The target was the UPF0178 protein FB479_103163 from Bacillota.

Target sequence: MSKGRVLIDADACPRQALLTAQALCKELDWICLTFASYNHQIGNANHVTVDAGPQAVDMKLANETSSGDVVVTQDIGLAALILGKRAYALTPHGMVFDPERIAFHLEERNEKARYRRGGGRTKGPAARTREDDQRFSESLRFLMERGDQQ

Starting minibinder: NSEKEKKAILRFLQNLIDFLFPAEQIVKREIQRYEKKIEEEEEDDDDDDDDDDEEEEGEENEEILYQLEDIYEIILYFIIFLVILLYKIAQ

All structures and binding outcomes here were predicted, with no experimental measurements behind them.

## Round 1: I17V

Variant I17V was predicted to lower affinity. On the binder's first helix, Ile17 had rested against the target's Leu81. Valine kept that contact, but with one carbon fewer it probably covered the leucine less fully.

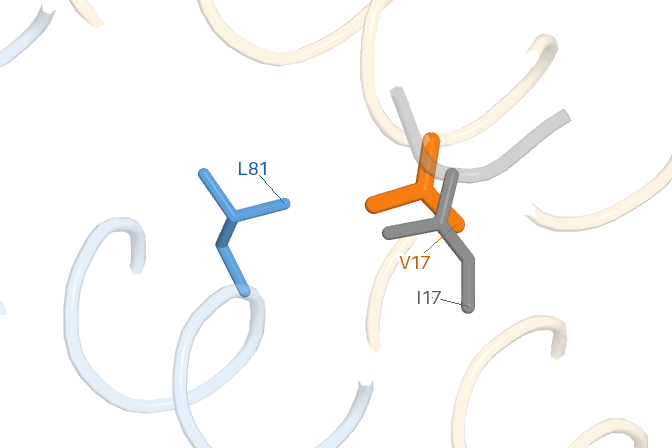
I17V beside the target's Leu81, with the old side chain gray, the new one orange and target residues blue. Here and below, any dashes link polar atoms that lie close in one sampled model; some don't hold up in repeat predictions, and the text doesn't count them.

## Round 2: I80F

Carrying I80F, the binder was predicted to bind more weakly than the current lead, still the starting design. On the second helix, phenylalanine met the same target residues as isoleucine: Ile102, Ala103 and Leu106. However, the binder's Val83 lost contact with the target's Leu83, suggesting that the ring crowded the fit.

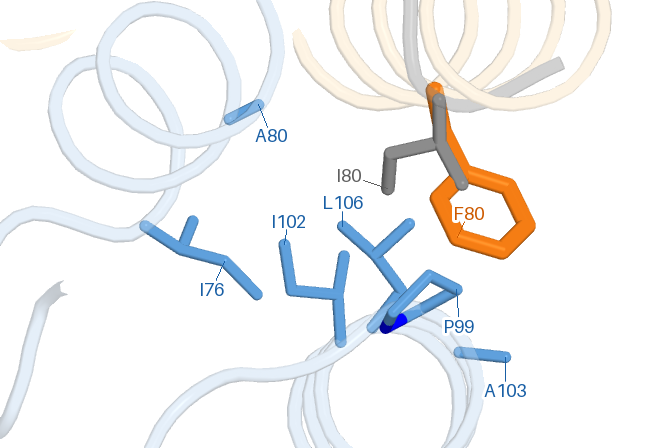
I80F with the target's Ile102, Ala103 and Leu106.

## Round 3: I31K and L76E

This pair was flagged for a large predicted loss of affinity. The binder's Ile31 had only grazed the target's Arg109, while its Leu76 lay against the target's Leu106. The variant could not be placed reliably. Lysine near an arginine and a carboxylate against a leucine were both plausible liabilities.

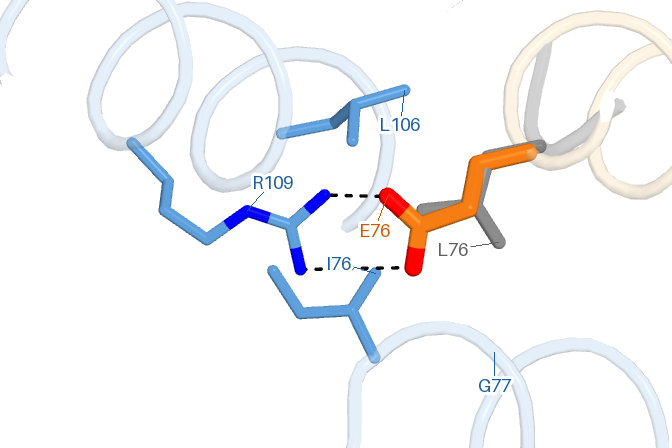
L76E with the target's Ile76, Leu106 and Arg109.

## Round 4: E24R and L76F

The computed effect of E24R with L76F was strongly detrimental. Arginine might have relieved the repulsion between the binder's Glu24 and the target's Asp75, while phenylalanine added bulk beside the target's Leu106. No dependable bound structure emerged to show which change was responsible.

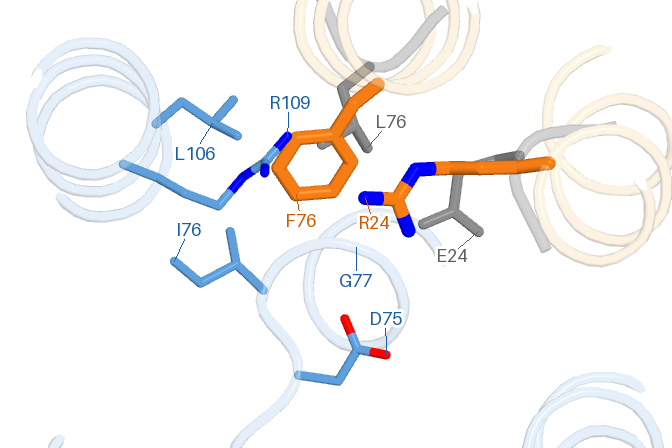
E24R and L76F with the target's Asp75, Ile76 and Leu106.

## Round 5: K28R

Variant K28R was predicted to reduce affinity. Lys28, on the binder's first helix, had formed salt bridges with the target's Asp58 and Asp75. Arginine preserved the charge, yet left the binding geometry uncertain. Its broader, flat tip may have suited this acidic site less well.

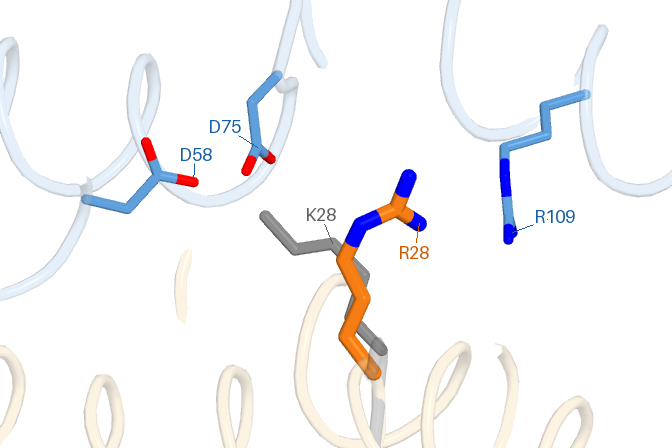
K28R with the target's Asp58 and Asp75.

## Round 6: E24Q and I80F

With E24Q and I80F, modelled binding was far weaker than the current lead's, and the complex was poorly defined. Glutamine removed the binder's negative charge near the target's Asp75. Since I80F alone had cost less, E24Q apparently added to the penalty, for no evident structural reason.

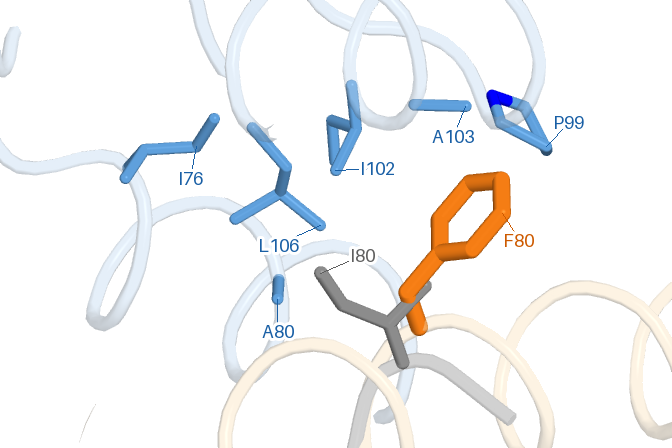
I80F with the target's Ile102, Ala103 and Leu106.

## Round 7: E69K and Y87Q

These changes were flagged for a predicted affinity loss. The binder's Glu69 had paired with the target's Arg117, and its Tyr87 had touched the target's Leu83 and Pro99, hydrogen-bonding to the Leu83 backbone. Charge reversal beside arginine was a plausible cause, but the variant's placement was uncertain and neither change was isolated.

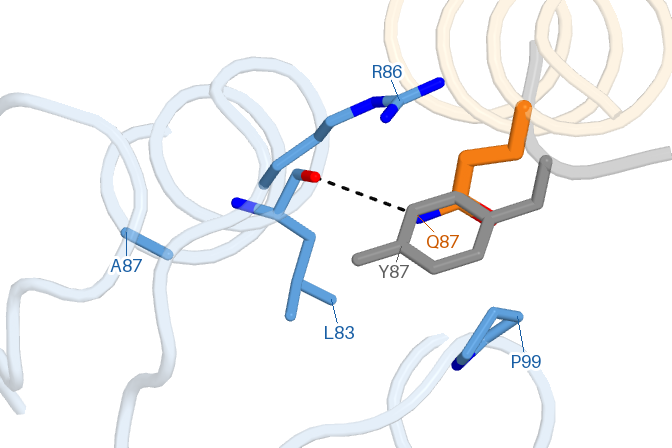
Y87Q with the target's Leu83 and Pro99.

## Round 8: L76F and I79V

The expected effect of L76F with I79V was sharply detrimental. On the binder's second helix, Leu76 had met the target's Leu106, while Ile79 merely brushed its Ala80. No reliable complex was obtained. Both variants containing L76F had fared badly, hinting at too little room for a ring.

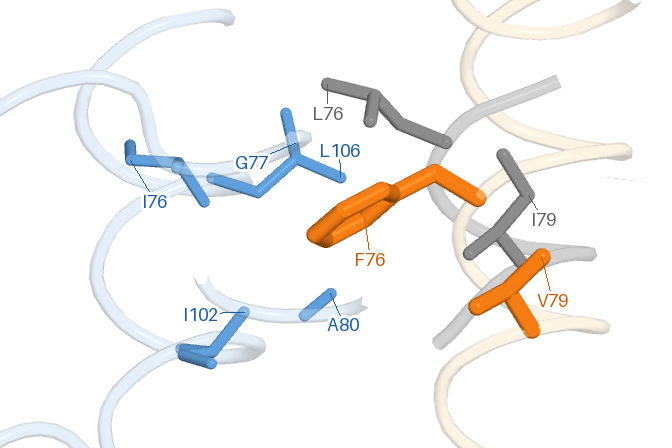
L76F and I79V with the target's Ile76, Ala80 and Leu106.

## Round 9: I80V

Variant I80V was predicted to enhance affinity and became the current lead. Valine retained isoleucine's contacts with the target's Ile102, Ala103 and Leu106, and the binder's Glu73 gained a salt bridge to the target's Arg114. Given the result with phenylalanine, a smaller side chain probably let the helix settle more comfortably.

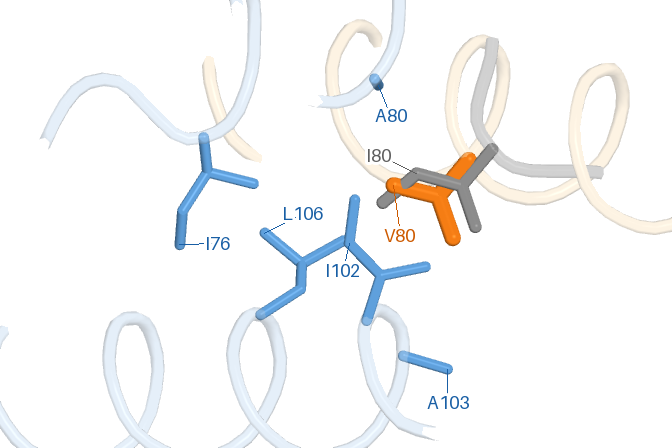
I80V with the target's Ile102, Ala103 and Leu106.

## Round 10: L10I and Y66W

Carrying L10I and Y66W, the binder had much stronger predicted binding, and both changes were kept. Leu10 had lacked a stable partner, and isoleucine only skimmed the target's Arg86. Tryptophan preserved Tyr66's contact and backbone hydrogen bond with the target's Arg117 and also reached Arg116. The binder's Gln14 and Leu86 newly engaged the target's Gly84. A broad indole suits arginine side chains, although its contribution was not isolated.

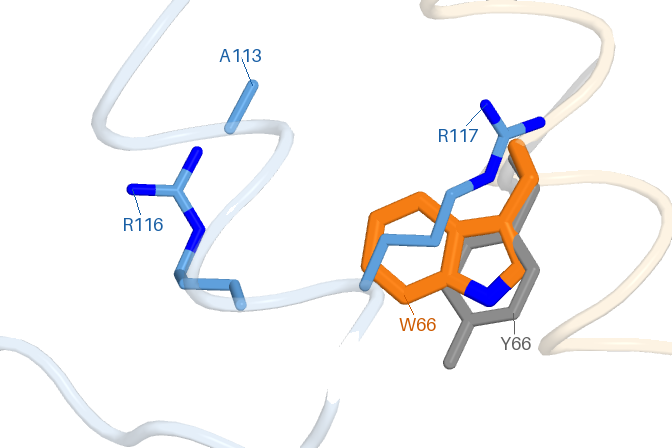
Y66W with the target's Arg116 and Arg117.

## Round 11: Y77K and I79M

This pair was flagged for a predicted affinity gain and joined the current lead. Lysine kept Tyr77's contact with the target's Leu106, but lost its hydrogen bond to Asn110 and brought positive charge near Arg114. Flexible methionine lay against the target's Gly77 and Ala80, where Ile79 had scarcely reached Ala80. This closer fit, with a new hydrogen bond from the binder's Gln25 to the target's Asp75, may have outweighed those costs.

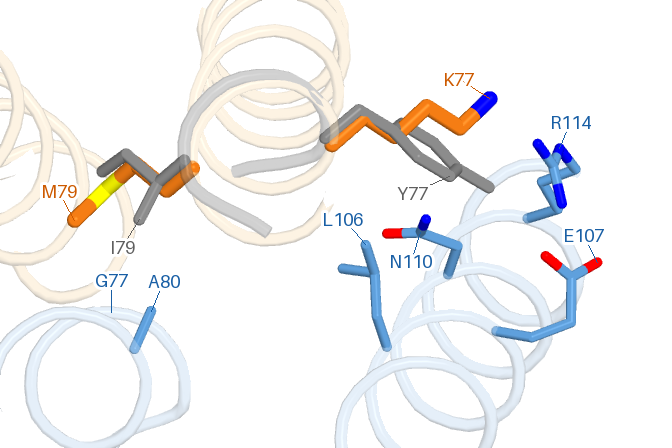
Y77K and I79M with the target's Gly77, Ala80, Leu106, Asn110 and Arg114.

## Round 12: E24Y and Y87K

The predicted effect of E24Y with Y87K was detrimental. Tyr24 replaced a repulsion with hydrogen bonds to the target's Asp75 and Gly77 backbone. However, Lys87 gave up tyrosine's hold on the target's Leu83 and Pro99, and the binder's Lys28 lost its bridge to the target's Asp58. The losses apparently dominated.

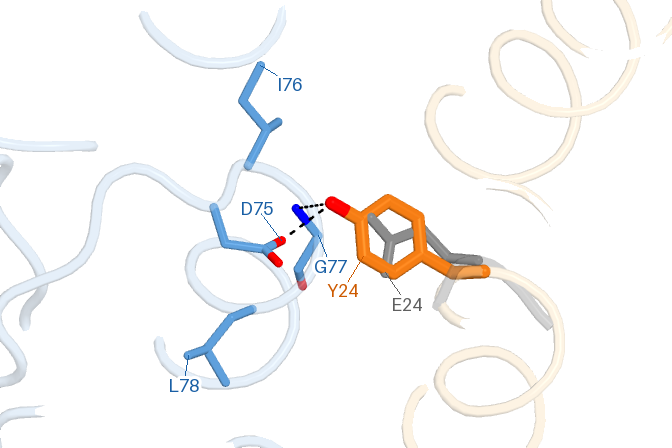
E24Y with the target's Asp75 and Gly77.

## Round 13: E73M and Y87M

The E73M and Y87M variant was predicted to lower affinity. Met73 spread across the target's Leu106, Arg109 and Asn110 but surrendered glutamate's salt bridge to Arg114. Met87 retained the target's Pro99 but not Leu83. The added nonpolar contact seemingly failed to repay the lost polar bonds.

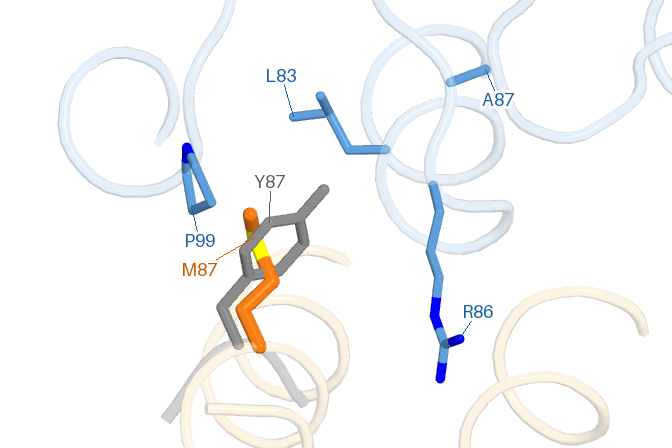
Y87M with the target's Leu83 and Pro99.

## Round 14: F12S and Y72E

With F12S and Y72E, modelled binding roughly matched that of the current lead, which was retained. Neither residue at binder position 12 engaged the target consistently. Glu72 replaced tyrosine's contact against the target's Arg109 with a salt bridge, while the binder's Gln25 lost its hydrogen bond to the target's Asp75.

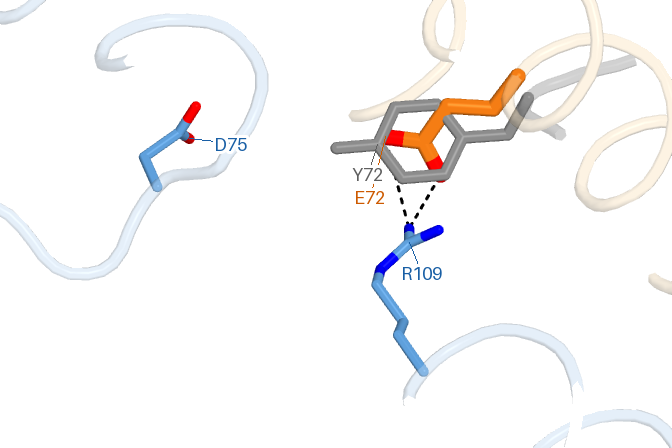
Y72E with the target's Asp75 and Arg109.

## Round 15: Y72E

Alone, Y72E was flagged as making little predicted difference and was not adopted. The same contacts shifted, implying that F12S had mattered little. The new bridge to the target's Arg109 may have been offset by loosening around its Asp75 and Gly77.

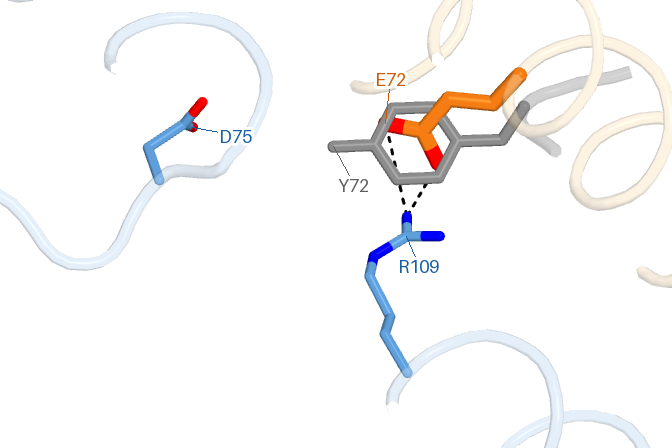
Y72E beside the target's Arg109 and Asp75.

## Round 16: E24P and E69Q

Essentially no affinity effect was expected from E24P with E69Q, and the current lead stood. Proline removed both Glu24's repulsion with the target's Asp75 and its contact with Gly77. Gln69 exchanged a salt bridge to the target's Arg109 for a hydrogen bond. Gains and losses may have cancelled.

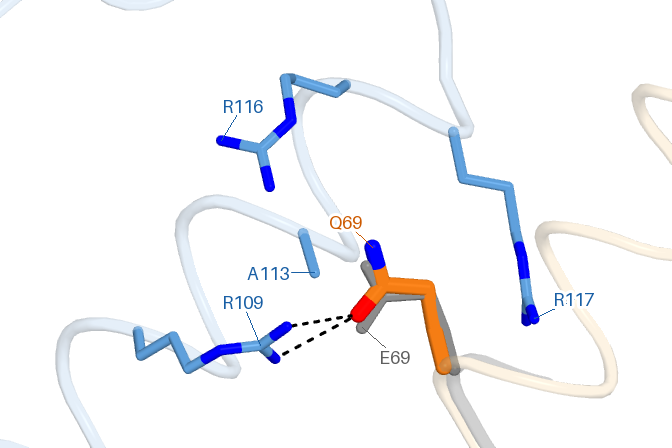
E69Q with the target's Arg109 and Arg117.

## Round 17: D18N and E24R

The D18N and E24R variant was predicted to weaken affinity. Asn18, like aspartate, sat at the fringe of the target's Leu81 and Lys85. Arg24 bridged to the target's Asp75, but the binder's Gln25 and Lys28 each lost an interaction with that aspartate, suggesting competition for it.

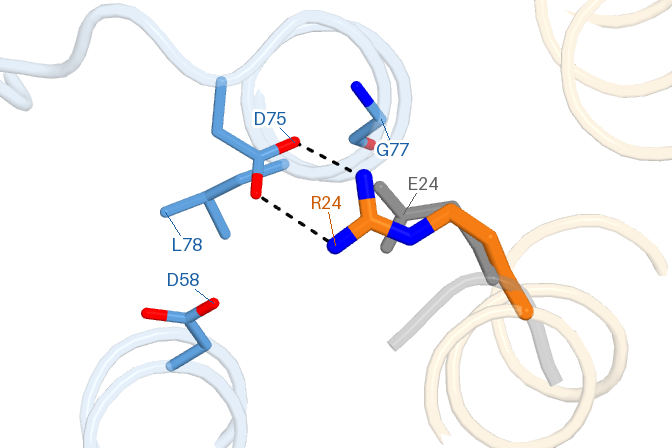
E24R with the target's Asp58, Asp75 and Gly77.

## Round 18: D18E and Y87Q

Carrying D18E and Y87Q, the binder about equalled the current lead in predicted affinity, and neither change was kept. The longer Glu18 made fuller contact with the target's Leu81 and Lys85, perhaps compensating for Gln87, which held the target's Pro99 but released Leu83.

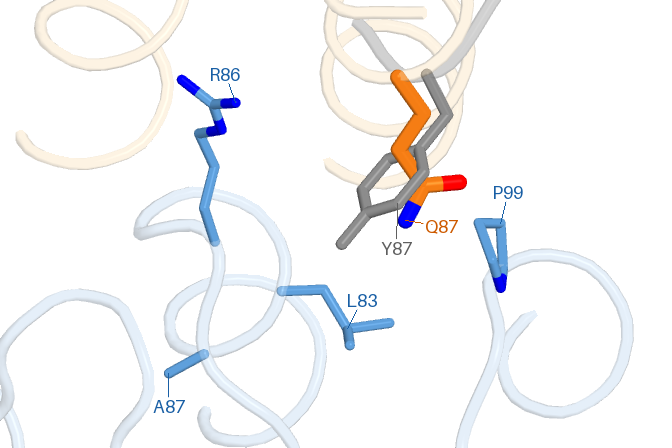
Y87Q with the target's Leu83 and Pro99.

## What the predictions favored

The best design came from round 11. It carried L10I, Y66W, Y77K, I79M and I80V, and its predicted binding far exceeded that of the start.

Final sequence: NSEKEKKAIIRFLQNLIDFLFPAEQIVKREIQRYEKKIEEEEEDDDDDDDDDDEEEEGEENEEILWQLEDIYEIILKFMVFLVILLYKIAQ

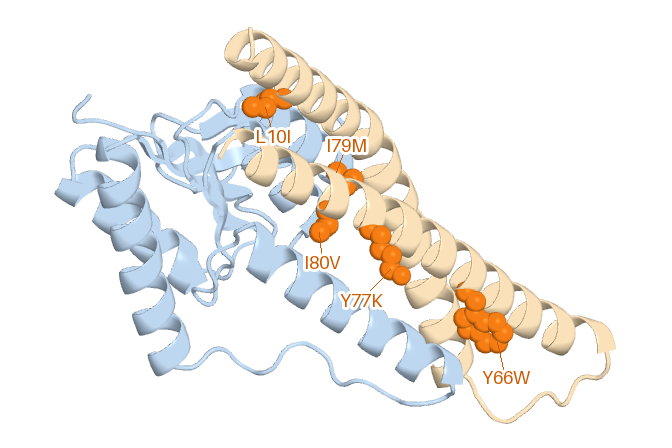
The final complex, with the target pale blue, the binder pale orange and side chains differing from the start as orange spheres.

The predictions favored a closely fitted nonpolar core. On the binder's first helix, Ile17 covered the target's Leu81, and Phe21 lay across its Met59, Leu78 and Leu81, though position 21 was never varied. On the second, the preference was for leucine at 76 and compact valine at 80, both against the target's Leu106. Met79 and Trp66 suited their sites, but each arrived with a companion change.

Around this core, the favored binder offered Lys28 to the target's Asp58 and Asp75, and acidic residues at 69, 70 and 73 to its arginines. Tyrosine at 87 was the safest choice, although not indispensable, and position 72 accepted tyrosine or glutamate.

The results argued against shortening binder residue 17, placing arginine at 28, adding a ring at 76 or 80, or burying charge at 76. No variant that relieved the apparent repulsion at position 24 improved predicted binding, and new polar bonds often came at the expense of existing ones.